Designing a nanobody against a helix of a BrnT family toxin

The surface this nanobody covers is a helix of a BrnT family toxin from a Poribacteria bacterium, together with the loop just after it. It mixes positively charged side chains with aliphatic ones. All structures and binding outcomes here come from computation, and none has been measured experimentally.

Target sequence: MSVQWRFSWDPRKNQINIVKHHVSFSKAAKIFDGPRLEKEDTRRDYGEKRMLALGRSEGRILRVVYTRRSSSIRIISARKANTHERAEYIRRIQSF

Starting nanobody: QVQLVESGGGLVQAGGSLRLSCTASGRTLDNFVVAWFRQAPGKEREFLATVNMATDSTYYMDSVKGRFTISRDKGKNTVYLQMDSLKPEDTAVYYCTAVDIDDDDGLYWGQGTQVTVSS

The two are predicted to dock like this:
């Protein structure tokens, strides 16, 4: 059974993401409807736990950066997965 | 620190063409991604096309690909949207925006120019 998540984002960051990456956060949110390859982003101290997720949205594999709030997901950035990331998603999620 | 002014809107009959201009002042657009959006009454703002001023790469949404062409004149600090084969559903306020490649908060909008396509 899928969990019904509430999503939030900074509208300004969404517009920047659309211009830079051609991906809206509303389309990024769709990766949460299916399997994801996730890890915690520990490259920096962000003051809040950030997650990196690979997931499928409308036929594309996206890389989404988000933070988890108690009952909601806040999307921070999103882009299409590169070739390596797509291969890793397929290997870990769609193999055998 | 960047001011964008759109021009070139107006009334045109279906099947016609218009060329919109987006001219920047304050800074050059050399390190920006410039985009066109539109908003029809009662509808959400729709992304149309981009040009990356640093790489010259362009991107078009399927709804306008083949009909709209984004181009630039770096000497005039201006980006254009050539709109051909216009349809009544293209009626909207057209906005340009510029996003600074190196500044995550560097987002600038023009005030928009009205395009009205009559049948």
């Amino acid at each position: 059974m899928s969990v019904q998540w509430r999503f939030s984002w900074d509208p300004r960051k969404n517009q920047i993401n659309i211009v830079k990456h051609h991906v809206s956060f509303s389309k990024a949110a769709k990766i949460f409807d299916g399997p994801r390859l996730e890890k915690e982003d520990t490259r920096r101290d962000y003051g809040e736990k950030r997650m990196l997720a690979l997931g499928r949205s409308e036929g594309r594999i996206l890389r989404v950066v988000y933070t988890r709030r108690s009952s909601s997901i806040r999307i921070i950035s999103a882009r299409k997965a590169n070739t390596h990331e797509r291969a890793e998603y397929i290997r870990r999620i769609q193999s055998f | 620190q960047v001011q964008l002014v759109e021009s070139g809107g107006g009334l045109v009959q279906a099947g016609g063409s218009l060329r919109l201009s987006c001219t920047a002042s304050g800074r050059t657009l050399d390190n920006f991604v410039v985009a066109w959006f539109r908003q029809a009454p009662g509808k959400e703002r729709e992304f149309l096309a981009t040009v990356n001023m640093a790489t010259d790469s362009t991107y078009y949404m399927d709804s306008v690909k083949g009909r709209f062409t984004i181009s630039r004149d770096k000497g005039k600090n201006t980006v254009y949207l050539q709109m051909d084969s216009l349809k009544p559903e293209d009626t909207a306020v057209y906005y340009c925006t510029a996003v600074d490649i190196d500044d995550d908060d560097g987002l600038y909008w023009g005030q928009g120019t009205q395009v009205t396509v009559s049948s």

Numbering runs sequentially along each chain and follows no antibody scheme. The target's helix presents R12, K13, Q15, I16, I18, V19 and K20, and its loop presents H22. Every swap is in the nanobody, and each mutant is compared with the parent sequence, the best design up to that point.

1. Combining A35V in CDR1 with D100E and G106S in CDR3 sharply reduces predicted binding. In the parent sequence, A35 rests against the target's V19, D100 makes a backbone hydrogen bond with K20, and G106 grazes R12. The mutant cannot be placed reliably. All three side chains grow, so crowding is a plausible cause.

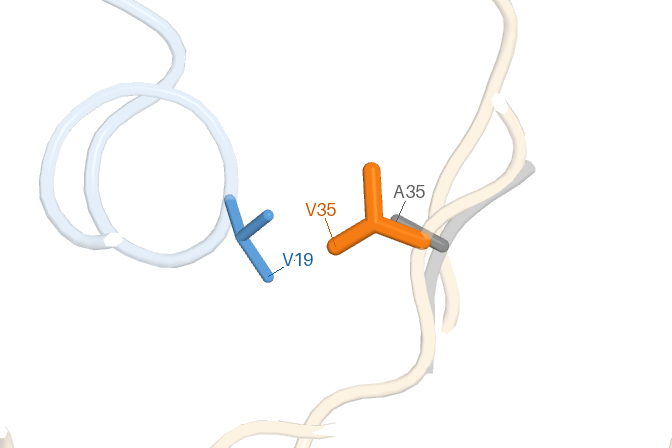
A35V beside V19, overlaid on the parent's pose, with the old side chain gray, the new one orange and target residues blue. Each close-up shows one of several predicted models, with close polar atoms joined by dashes; the text goes by what most predictions agree on, which may be fewer bonds.

2. With V33S in CDR1 and T97A and L107I in CDR3, computed binding goes up. I107 keeps leucine's contacts with the target's R12 and I16 and adds Q15, suggesting that its branching suits the helix. Positions 33 and 97 both draw back from V19, and the nanobody's T50 loses a hydrogen bond to H22. Despite these losses, the mutant becomes the parent sequence.

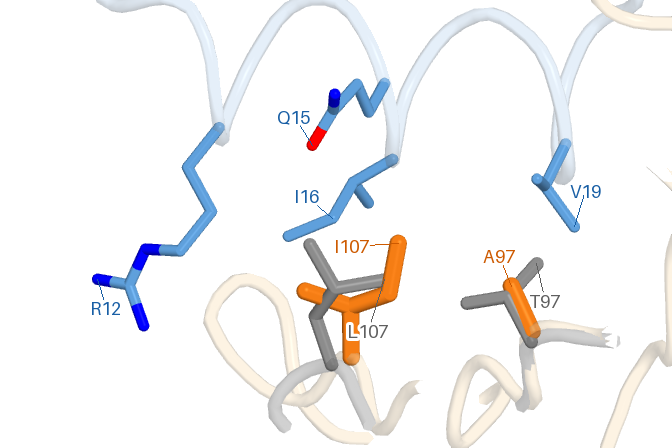
L107I and T97A with the target's R12, Q15, I16 and V19.

3. A mutant carrying T50Y in CDR2 and D104T, D105Y and G106S in CDR3 underperforms badly in silico. D104 and D105 had formed salt bridges with the target's K20 and K13 respectively, which neutral replacements cannot supply. Tyrosine also adds bulk where T50 lightly met V19 and H22. Either effect could explain why no dependable complex emerges.

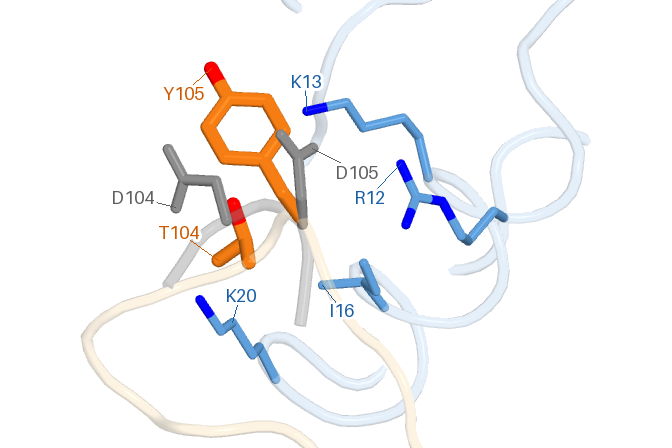
D105Y and D104T on the parent's pose, with the target's R12, K13, I16 and K20.

4. Together, F32Y in CDR1, D56Y and T58R in CDR2, and I101V in CDR3 are predicted to boost binding. The first three positions make no consistent target contact before or after, and V101 retains isoleucine's backbone hydrogen bond with K20. The nanobody's D104 gains a backbone hydrogen bond with K13, perhaps because CDR3 settles differently. All four swaps are carried forward, with no way to divide the credit.

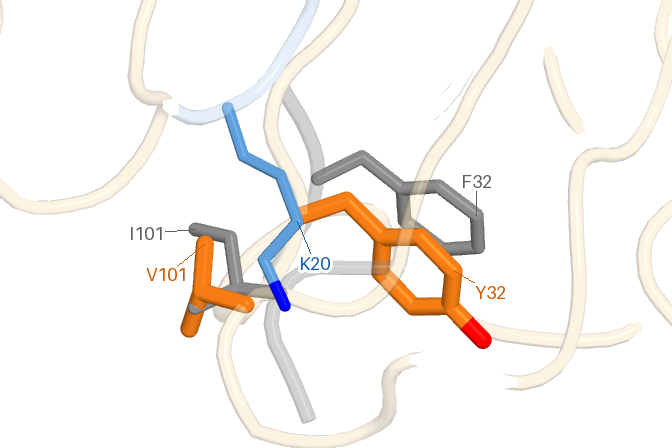
I101V and F32Y with the target's K20.

5. After S33V, D105N and I107M, computed binding goes down. V33 and the unchanged T50 both sit more firmly against the target's V19. However, N105 trades the salt bridge with K13 for a hydrogen bond and loses the backbone bond with R12, while M107 keeps Q15 and I16 but releases R12. These losses appear to outweigh the added packing.

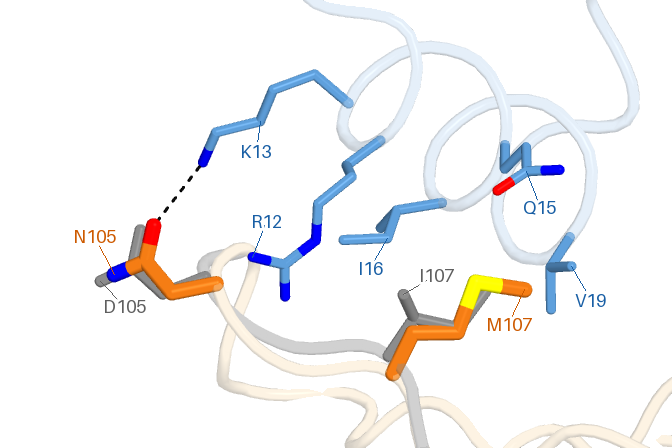
I107M and D105N with the target's R12, K13, Q15, I16 and V19.

6. Pairing A35M with V99Y in CDR3 is predicted to diminish binding severely. A35 touched the target's V19, and V99 nestled among I16, V19 and K20. The mutant's position is uncertain, probably because these snug sites leave little room for a long chain or an aromatic ring.

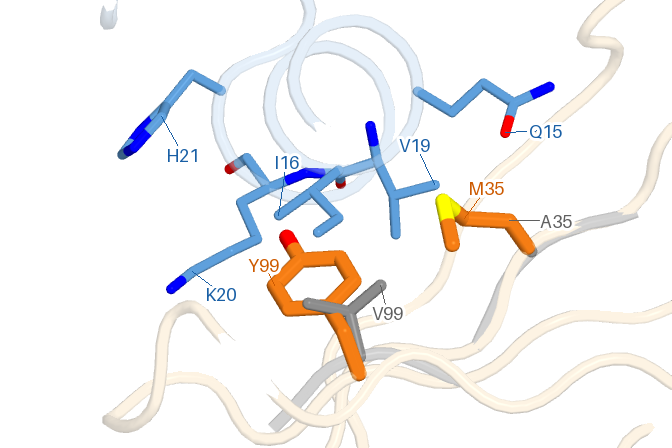
V99Y and A35M on the parent's pose, with the target's Q15, I16, V19, K20 and H21.

7. For T50Q with I107Y, predicted binding is greatly reduced, and no reliable arrangement is found. T50 had only skimmed the target's V19 and H22, whereas I107 lay along R12, Q15 and I16. Both replacements reach farther and may hold the helix away.

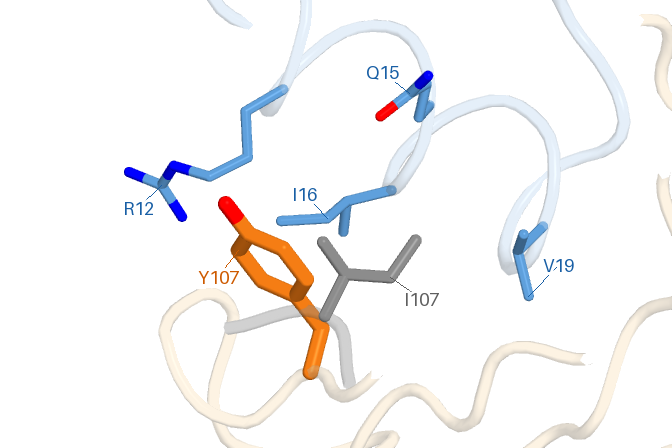
I107Y on the parent's pose, with the target's R12, Q15, I16 and V19.

8. The mutant with T50A and G106N outperforms the parent sequence in silico and replaces it. A50 still brushes the target's V19 and H22, and N106, like glycine, only grazes R12 and I16. The gains lie elsewhere: S33 now presses against V19 and hydrogen bonds to its backbone, and framework residue F37 meets I18. A smaller residue at 50 may let the helix sit closer, though neither swap is tested alone.

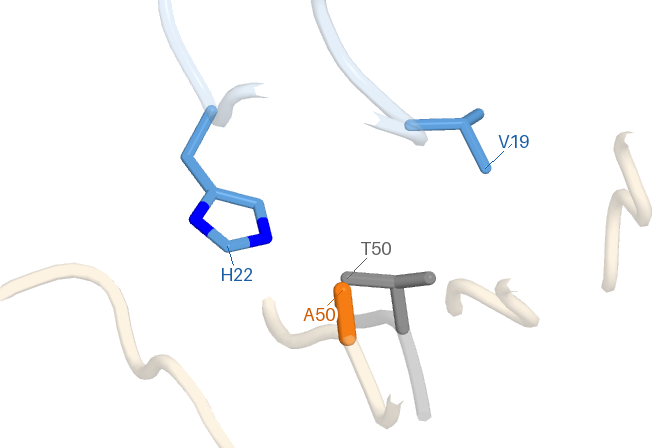
T50A with the target's V19 and H22.

9. When V101W, D104I and I107V are combined, computed binding goes down steeply, leaving no trustworthy complex. Isoleucine cannot replace D104's salt bridge with the target's K20. Tryptophan adds much bulk where V101 made a backbone bond with that same lysine, and valine shortens the side chain facing Q15 and I16.

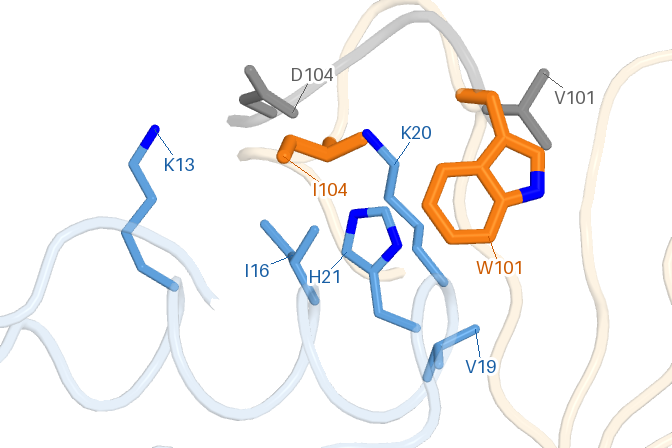
V101W and D104I on the parent's pose, with the target's K13, I16, V19, K20 and H21.

10. The swaps S33T, D100N, V101R and I107T greatly reduce predicted binding, and the mutant's placement is unresolved. Removing an acid and adding an arginine beside the target's K20 probably weakens electrostatic attraction. T107 also brings a hydroxyl to a hydrophobic contact with I16, while T33 adds a methyl group where serine fitted against V19.

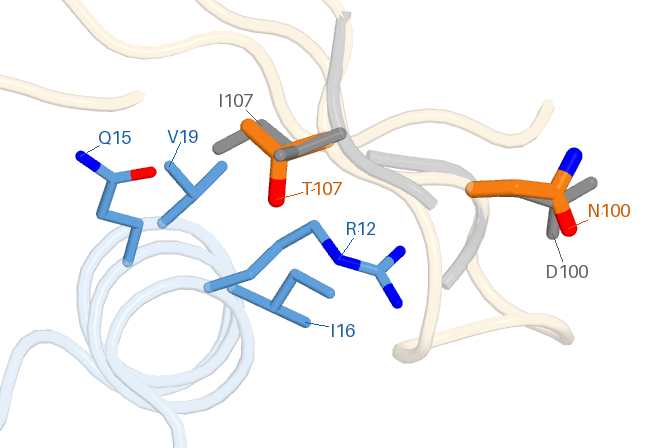
I107T and D100N on the parent's pose, with the target's R12, Q15, I16 and V19.

11. With A35G, D105E and I107V, the nanobody underperforms in silico. E105 preserves both the salt bridge with the target's K13 and the backbone bond with R12, and V107 still meets Q15 and I16. The visible loss is at V19, which G35 scarcely reaches, suggesting that alanine's methyl group fills useful space.

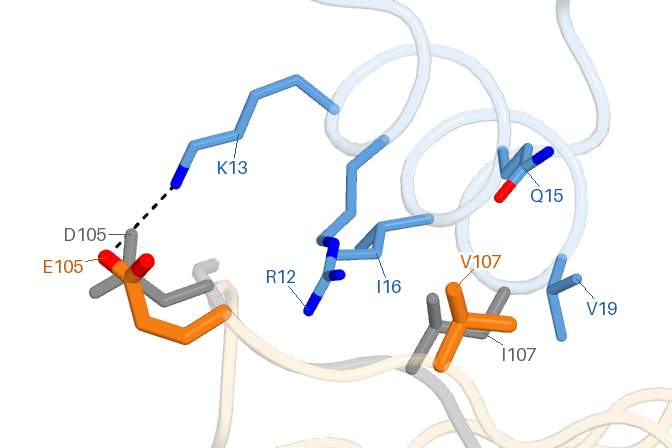
I107V and D105E with the target's R12, K13, Q15, I16 and V19.

12. Introducing Y59P in CDR2 with D100V and D105W is predicted to diminish binding substantially. W105 keeps the backbone bond with the target's R12 but leans against K13 without a salt bridge. P59 still contacts H22, although framework residue F47 no longer does, and position 100 remains marginal to K20. Losing two acids near the lysines is a likely cost, and proline may distort CDR2.

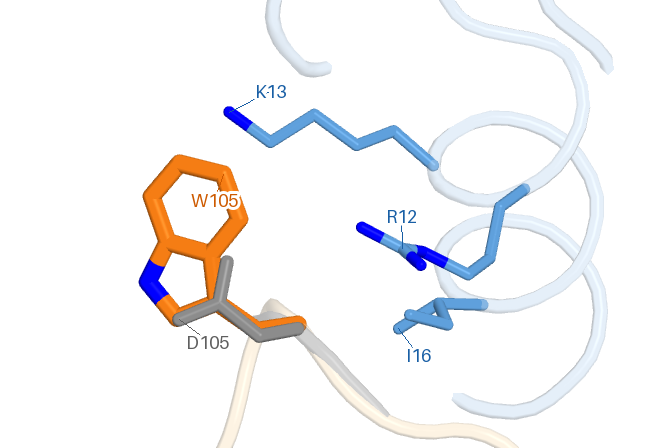
D105W with the target's R12, K13 and I16.

13. Predicted binding is strongly reduced by S33I, V101L and I107L, and the nanobody shifts on the target. I33 contacts V19 and K20 but lacks serine's hydrogen bond. L101 keeps its backbone bond with K20, while L107 holds I16 and loses Q15. A35 leaves V19, F37 slides from I18 and V19 to R12 and I16, and the nanobody's R45 approaches the like-charged R12. Extra bulk at 33 may drive this rearrangement, since the starting design already accommodates leucine at 107.

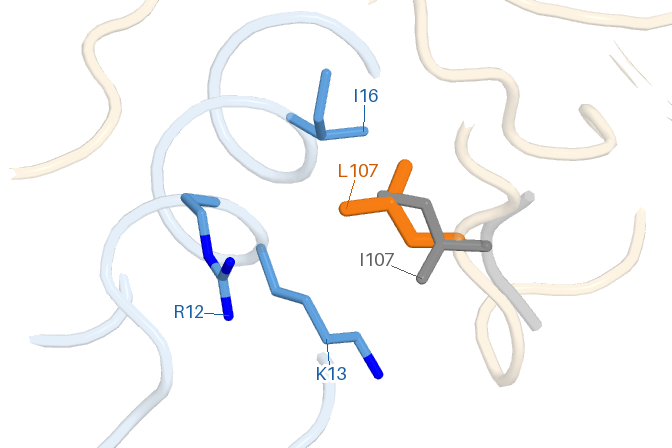
I107L with the target's R12, K13 and I16, the old binder overlaid on the new pose.

14. A mutant bearing S33G, D100S and D104L falls far behind the parent sequence in silico and cannot be positioned with confidence. Glycine lacks the hydroxyl that can bond to the backbone of the target's V19. The other swaps remove two negative charges near K20, including its salt-bridge partner.

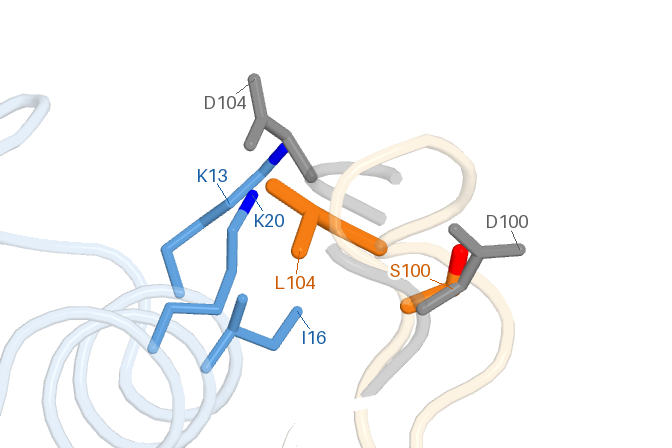
D104L and D100S on the parent's pose, with the target's K13, I16 and K20.

15. With S33T, A35M, Y59L and D104L, computed binding goes down sharply. No reliable complex is available to separate the possible causes: two larger residues face the target's V19, H22 loses the tyrosine ring beside it, and K20 loses its salt bridge.

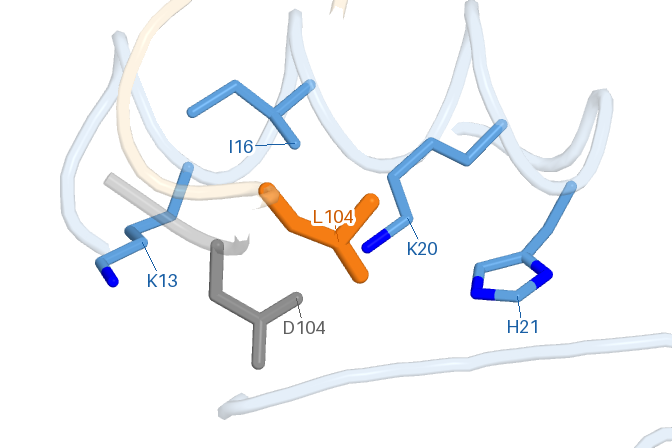
D104L on the parent's pose, with the target's K13, I16, K20 and H21.

16. The combination A50F, V99Y, D100R and D105E is predicted to diminish binding drastically, leaving the nanobody's placement uncertain. Glutamate at 105 kept aspartate's contacts in mutant 11, so suspicion falls more on the other swaps. Aromatic rings replace two small side chains around the target's V19, and arginine puts positive charge near K20.

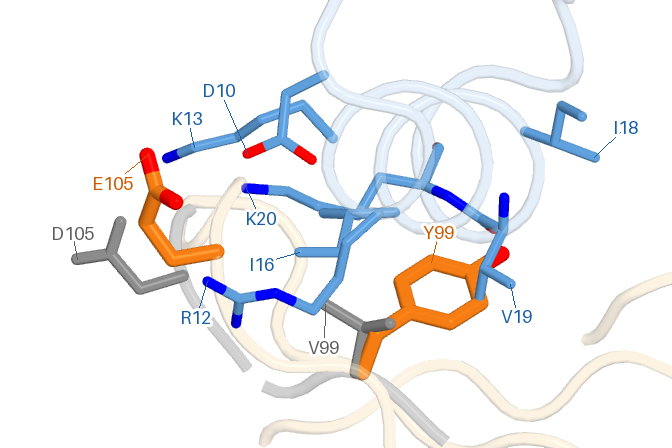
V99Y and D105E on the parent's pose, with the target's D10, R12, K13, I16, I18, V19 and K20.

17. Predicted binding is much reduced with Y59E, V99Y, D103Q and I107N, which yield no dependable complex. Polar side chains replace the ring against the target's H22 and the isoleucine against Q15 and I16. Tyrosine may again overfill position 99, and glutamine removes a negative charge from CDR3 where D103 made a backbone bond with K20.

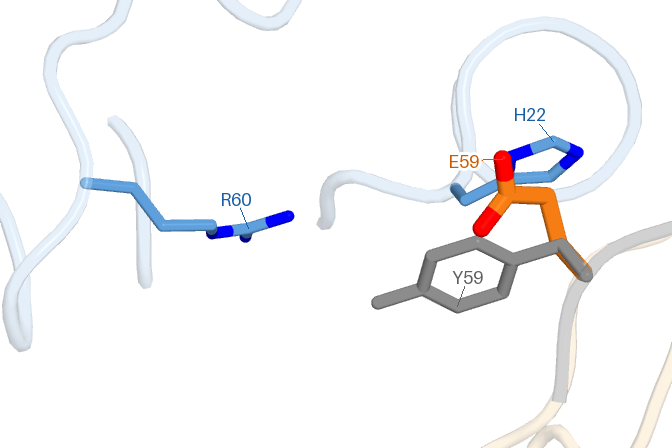
Y59E on the parent's pose, with the target's H22 and R60.

The best design is mutant 8, which carries F32Y, V33S, T50A, D56Y, T58R, T97A, I101V, G106N and L107I. It far outperforms the starting nanobody in silico, although its interface is predicted with only moderate confidence.

Final nanobody: QVQLVESGGGLVQAGGSLRLSCTASGRTLDNYSVAWFRQAPGKEREFLAAVNMATYSRYYMDSVKGRFTISRDKGKNTVYLQMDSLKPEDTAVYYCAAVDVDDDDNIYWGQGTQVTVSS

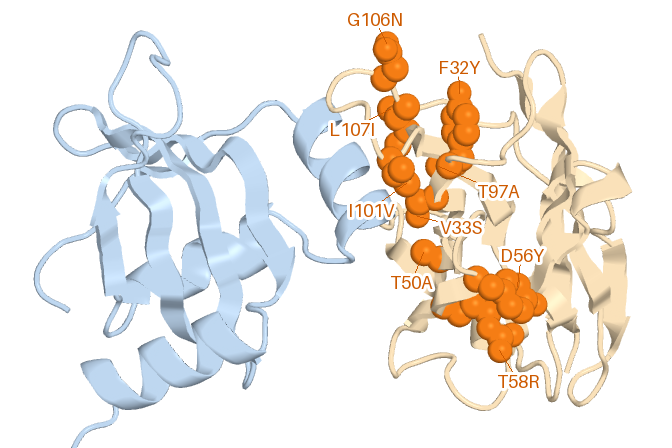
The final complex, with the target pale blue, the nanobody pale orange and side chains that differ from the start as orange spheres.

Because every mutant combines swaps, the preferences at individual positions remain inferences. Around the target's V19, the predictions favor compact side chains: serine at 33 to bond with the backbone, alanine at 35 and 50, and valine at 99. They favor isoleucine at 107 against Q15 and I16. The aromatic residues F37, F47, Y59 and W109 complete this surface, between them covering Q15, I18, V19 and H22.

At the target's basic residues, the predictions favor an acidic CDR3, with D104 pairing with K20 and D105 with K13. Backbone hydrogen bonds reinforce these pairs, linking V101 and D103 to K20, D104 to K13, and D105 to R12. The predictions weigh against removing those acids, adding positive charge near K20, placing polar residues at 107, and putting bulky side chains at 33, 35, 50 or 99.